Researcher: A tryptophan on one of the target's strands marks the site where this 85-residue minibinder sits. The target is a transcription elongation factor GreA/GreB C-terminal domain-containing protein from Pseudomonadota.

Target sequence: MATTTLDERLLSELDHVRLSALVRRNPTAADGPLERLLDGASTVPPCDVPPDIVTMHSQVQVADPTTGERSLLILAYPTEADPATGRVSVLSPVGVALLGLRVGETASWTTPDGRHHGARVEAIPYQPEASGDHTG

Starting binder: MSRERMEKMSREELEELLEELQEMLKKAQEEYEKFKKEQEEYKKDPEKFGKGAINSFELRFLRDYWETEIYLAKKVIKNTKELLQ

Predicted complex (target, then binder):
Amino acid sequence: MATTTLDERLLSELDHVRLSALVRRNPTAADGPLERLLDGASTVPPCDVPPDIVTMHSQVQVADPTTGERSLLILAYPTEADPATGRVSVLSPVGVALLGLRVGETASWTTPDGRHHGARVEAIPYQPEASGDHTG
Amino acid sequence: MSRERMEKMSREELEELLEELQEMLKKAQEEYEKFKKEQEEYKKDPEKFGKGAINSFELRFLRDYWETEIYLAKKVIKNTKELLQ
């Protein structure tokens, strides 16, 4: 169980459509946090997404809320993911927790063994929507 | 896969799903063991991995990723096997 804070996220309409299709065809995504996030999300056209919202393929600077250690992550679809290099699947605990968050907010998740972790969104150096890249 | 959706699948579809899940589990377990071995080597000799190596915050993401994939795959495998009985 990776998340409990997924209500009321803001997504692009394009991301919502693509992620809904992903959930339908992925065998481990049913009844999971991404499905719950999509069910509760508000959507806007890609050109109306605020630039401080984490979207698919965004590069996201995160920080450990307790130590200040930083990491640069790229939010990716599962087939694109390479977690050892920071390309994290949107189905992963950190990935789903980041989707639709605003700069300054903290993603949180709980691992299957009950550990609770967080990552504060500090910046979004690249957001496709802000760069005019709506890939679709 | 939701239980309701799985209950509507044919036996052939459930068998194909089970095979897919078993491959997912095997891959995740292999990657998790590789990660654990690298973490143990890092603890013994951090300088071998250099200053540009993955920090402890990033190692947490990787650990959480594989542990969650293993957990979810096992859960859906169990449910799939119950429906195939």

How do they fit together?

Modeller: Every structure and outcome here is computed, not measured. The binder's helix 4 lies across the target's strands, passing that tryptophan, W109, while its N-terminus and helix 2 meet the target loop carrying P27. Each mutant is compared with the template, meaning the best design so far.

Researcher: What does D to Y at position 64, in the binder's helix 4, do?

Modeller: The mutant is far less likely to bind, by the model. The binder's D64 hydrogen-bonds to target W109 and H117, rests against T111 and forms a salt bridge with R115. Tyrosine yields no reliable bound arrangement, so its contacts are unknown.

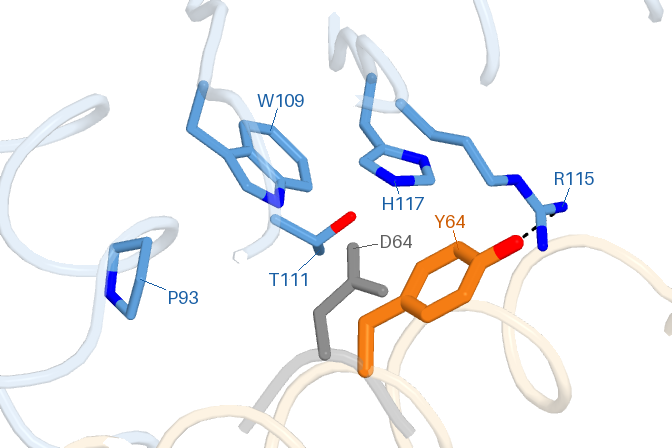
D to Y at binder position 64, with the old side chain gray, the new one orange, and target residues including W109, R115 and H117 blue. Throughout, dashed lines are the polar contacts of just the one model drawn; some don't hold up in repeat predictions, and the text doesn't count them.

Researcher: And D to M at position 64?

Modeller: That mutation is predicted to be deleterious. Methionine lies against target W109 and T111, but the aspartate's hydrogen bonds and salt bridge disappear. Nonpolar contact seems a poor substitute here.

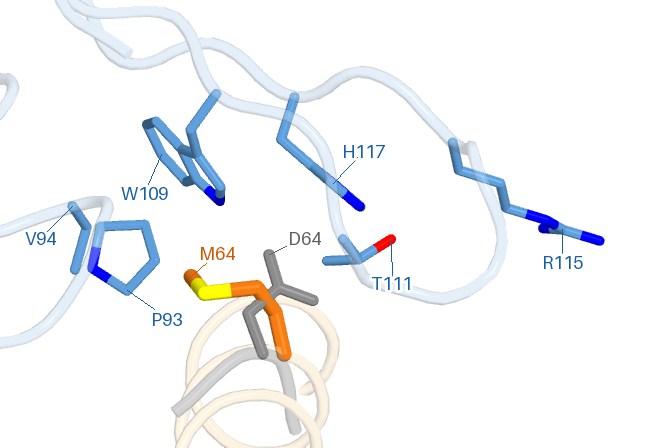
D to M at binder position 64, with target V94, W109 and T111.

Researcher: What about D to F at position 64?

Modeller: This mutant is predicted to bind much more weakly. The ring touches target T111 and H117 but cannot reproduce the polar bonds, and contact with W109 is lost. Its rigid bulk may add to the cost.

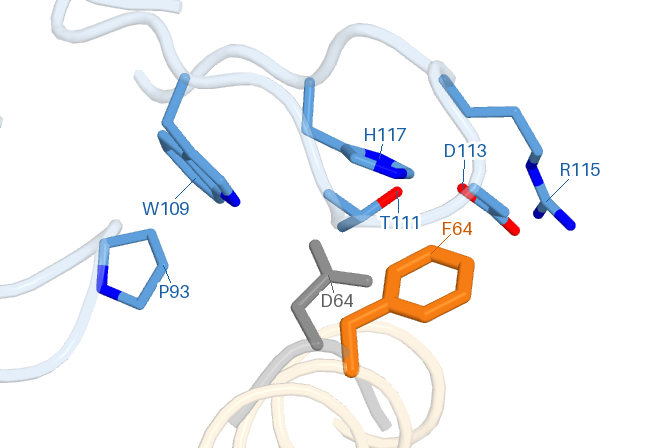
D to F at binder position 64, with target W109, T111 and H117.

Researcher: How does S to P at position 56 fare?

Modeller: It is predicted to be neutral, so serine stays. At the start of helix 4, the binder's S56 hydrogen-bonds to target E69, which proline only grazes. The binder's N55 picks up a hydrogen bond to that glutamate, perhaps compensating.

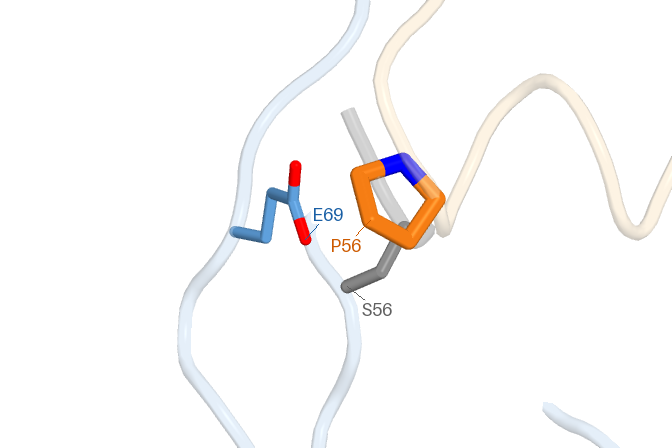
S to P at binder position 56, with target E69.

Researcher: Further along helix 4, what about E to W at position 67?

Modeller: The mutant underperforms in silico. Glutamate sits near the like-charged target D113 but forms a salt bridge with R115. Tryptophan removes both interactions and leans on target P112 and D113. Elsewhere, the binder's L21, S56 and F57 lose contacts, so the cost may not be purely local.

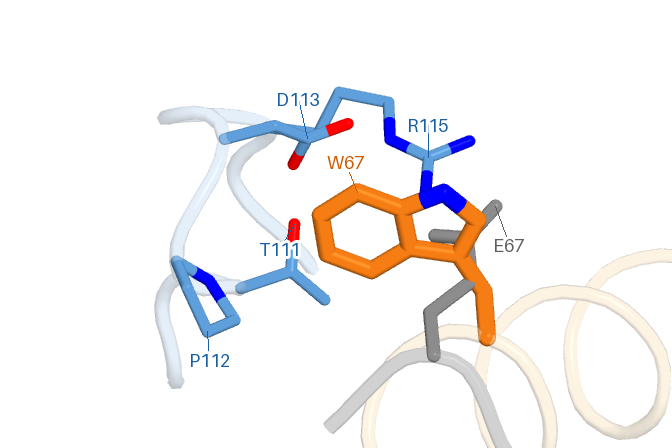
E to W at binder position 67, with target P112, D113 and R115.

Researcher: What happens with R to Y at position 5, in helix 1?

Modeller: Predicted binding is about the same. Arginine hydrogen-bonds to the backbone of target R24, whereas tyrosine finds no lasting partner. That bond appears dispensable, or is offset by new contacts with the target's N26 to T28 loop.

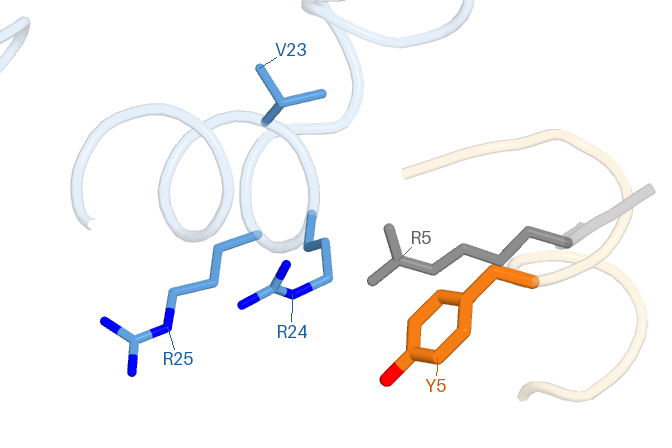
R to Y at binder position 5, with target V23, R24 and R25.

Researcher: And E to V at position 58, in helix 4?

Modeller: It is computed to be neutral. Glutamate's hydrogen bond to target S71 goes, and the short valine only brushes S71 and L73. With contacts both gained and lost elsewhere, that bond does not look essential.

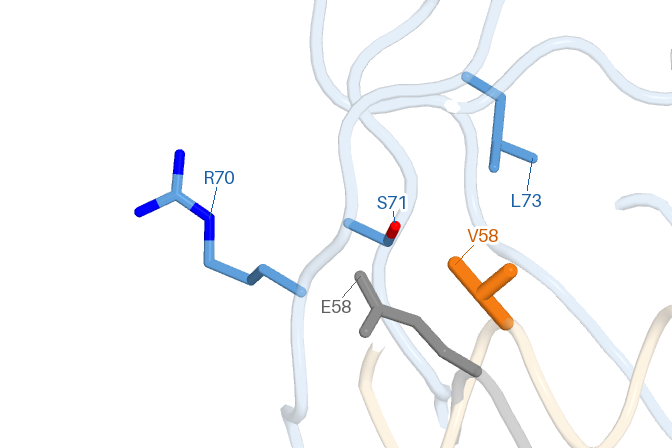
E to V at binder position 58, with target S71 and L73.

Researcher: One helical turn along, what does L to M at position 62 do?

Modeller: The mutant is predicted to bind more weakly. Both side chains rest on target P83, so the local contacts do not explain it, although the binder's S56 loses its hydrogen bond to target E69.

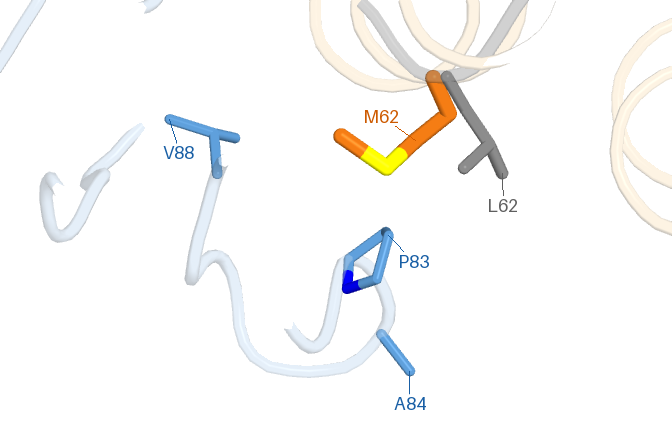
L to M at binder position 62, with target P83, A84 and V88.

Researcher: How about L to M at position 21, in helix 2?

Modeller: By the model, it is about as likely to bind as the template. Methionine keeps leucine's contact with target P27, as suits a similarly sized nonpolar side chain. Extra contacts around that loop bring no clear benefit.

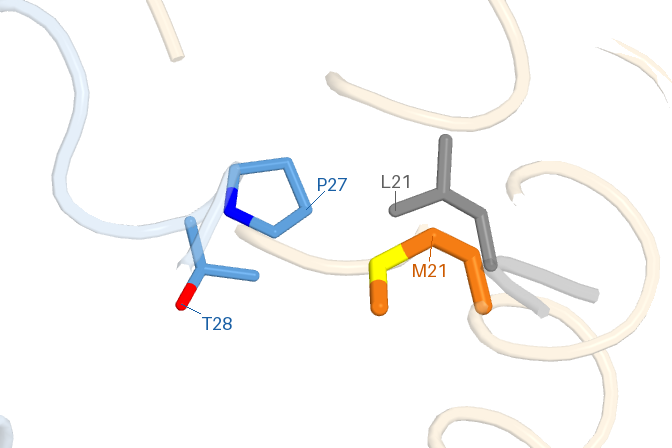
L to M at binder position 21, with target P27 and T28.

Researcher: What comes of D to N at position 64?

Modeller: The mutation is predicted to be neutral, and the starting design remains the template. Asparagine keeps the hydrogen bond to target W109 and touches T111 and H117, without the H117 hydrogen bond or R115 salt bridge. This suggests that a compact polar partner for W109 matters more than charge.

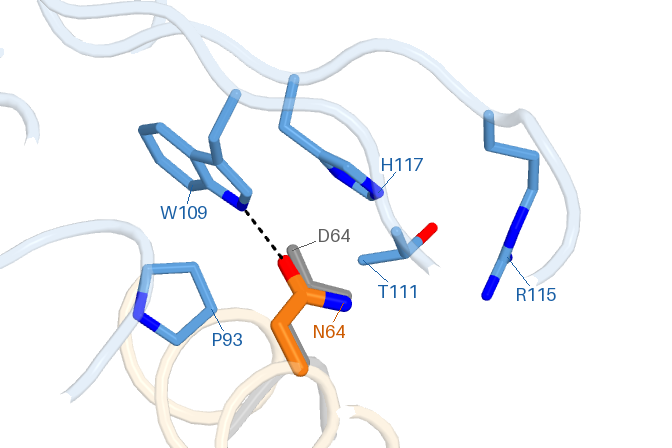
D to N at binder position 64, with target W109, T111, R115 and H117.

Researcher: And F to L at position 57, early in helix 4?

Modeller: This mutant outperforms in silico and becomes the template. Phenylalanine spreads over target V62, A63, D64, E69, R70, S71 and A119, while leucine touches just A63, D64 and E69 of that patch. A smaller side chain may settle more easily on these partly polar strands, though the contacts alone do not explain the gain.

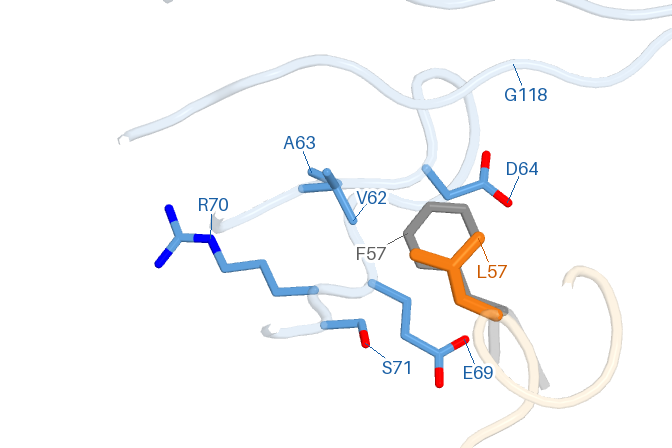
F to L at binder position 57, with target V62, A63, D64 and E69.

Researcher: What does V to A at position 76, late in helix 4, do?

Modeller: Its computed effect is neutral, so valine is kept. Valine touches target T28 and alanine touches P27 instead, while the binder's M1 shifts its backbone hydrogen bonds. This edge of the interface seems adaptable.

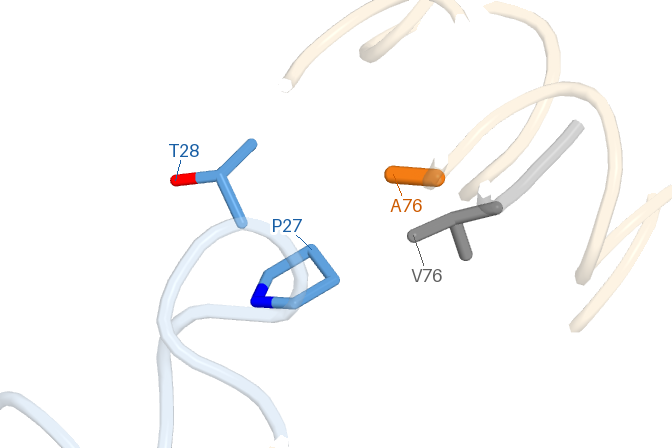
V to A at binder position 76, with target P27 and T28.

Researcher: What about Y to H at position 65, midway along that helix?

Modeller: It is predicted to be beneficial, and H65 joins L57 in the template. Both rings lie against target S92, and the smaller histidine may suit that polar spot better. The binder's E20 and M24 also gain contacts with target P27 and T28 respectively, so the benefit could be indirect.

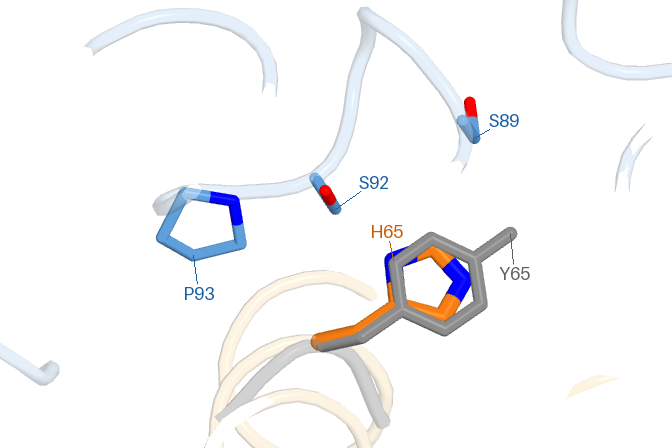
Y to H at binder position 65, with target S89, S92 and P93.

Researcher: How does L to Y at position 21 fare?

Modeller: That is computed to be unfavorable. Tyrosine reaches target T28 as well as P27, but P27 loses its contacts with the binder's E20 and M24 and its backbone hydrogen bond with M1. Since methionine is tolerated here, the bulkier ring may be displacing its neighbours.

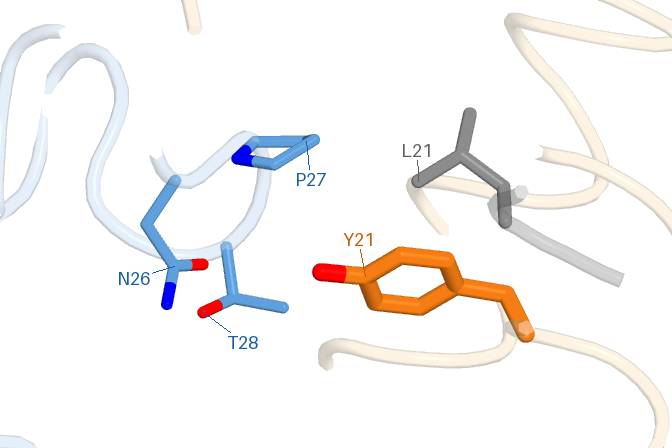
L to Y at binder position 21, with target N26, P27 and T28.

Researcher: And D to L at position 64?

Modeller: The mutant underperforms by a wide margin in silico. In this template, aspartate hydrogen-bonds to target W109 and H117 and touches T111. With leucine, the binder cannot be placed with confidence, plausibly because a branched nonpolar side chain cannot supply that hydrogen bonding.

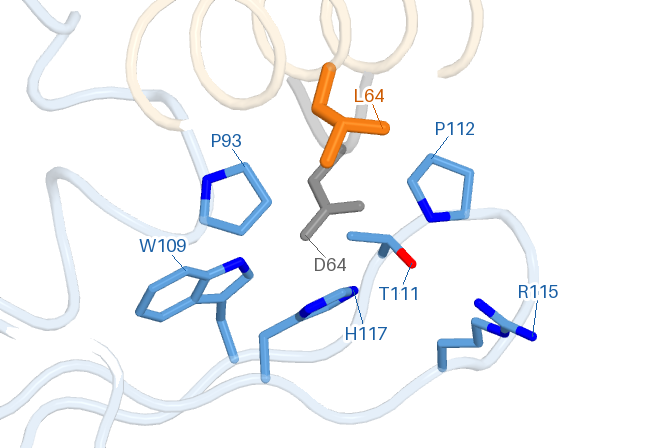
D to L at binder position 64, with target W109, T111 and H117.

Researcher: What happens with E to M at position 58?

Modeller: The mutant is predicted to bind more tightly and becomes the template. Methionine gives up the hydrogen bond to target S71 and reaches G86 and V88. The binder's loop also settles in, with A53 against target T85 and I54 against P83 and A84, although hydrogen bonds to target E69 and H117 are lost. As valine is neutral here, nonpolar character probably helps only with enough reach.

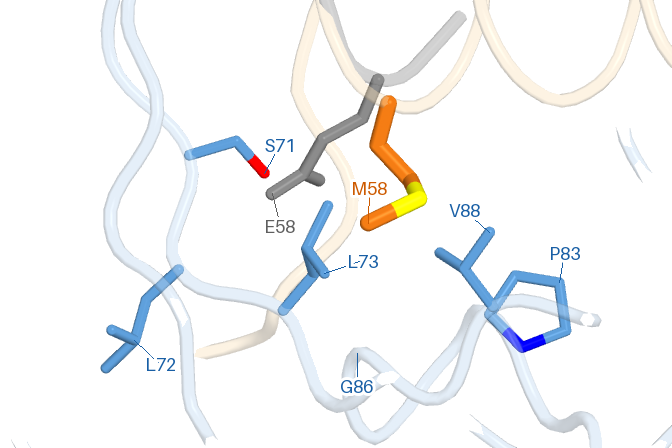
E to M at binder position 58, with target S71, G86 and V88.

Researcher: Which design comes out best overall?

Modeller: The one combining F to L at position 57, E to M at position 58 and Y to H at position 65. By the model, it is far more likely to bind than the starting design, and its interface is predicted with confidence.

Its sequence: MSRERMEKMSREELEELLEELQEMLKKAQEEYEKFKKEQEEYKKDPEKFGKGAINSLMLRFLRDHWETEIYLAKKVIKNTKELLQ

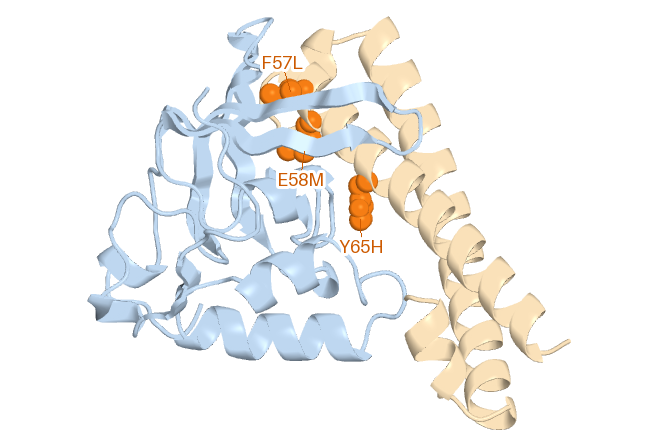
The whole final complex, with the target pale blue, the binder pale orange, and the binder's changed side chains L57, M58 and H65 as orange spheres.

Researcher: So what does this target want from a binder?

Modeller: The predictions favor an interface carried by helix 4, with leucine at 57 on the target's strands, a long nonpolar side chain at 58 reaching target V88, leucine at 62 against target P83, and histidine at 65 beside target S92. Position 64 calls for a small hydrogen-bonding partner for target W109, either aspartate or asparagine.

In the final model, the binder's F61 also nestles among target V62, L73, V94, W109 and A119, and its R60 pairs with target D64, though no mutant tests either position. On helix 2, leucine or methionine at 21 suits target P27. Binder positions 5, 56 and 76 tolerate the mutations tried.

The predictions argue against aromatic or nonpolar residues at 64 above all, and also against tyrosine at 21, methionine at 62 and tryptophan at 67. They do not consistently reward touching more of the target, so size and polarity are best matched to each patch.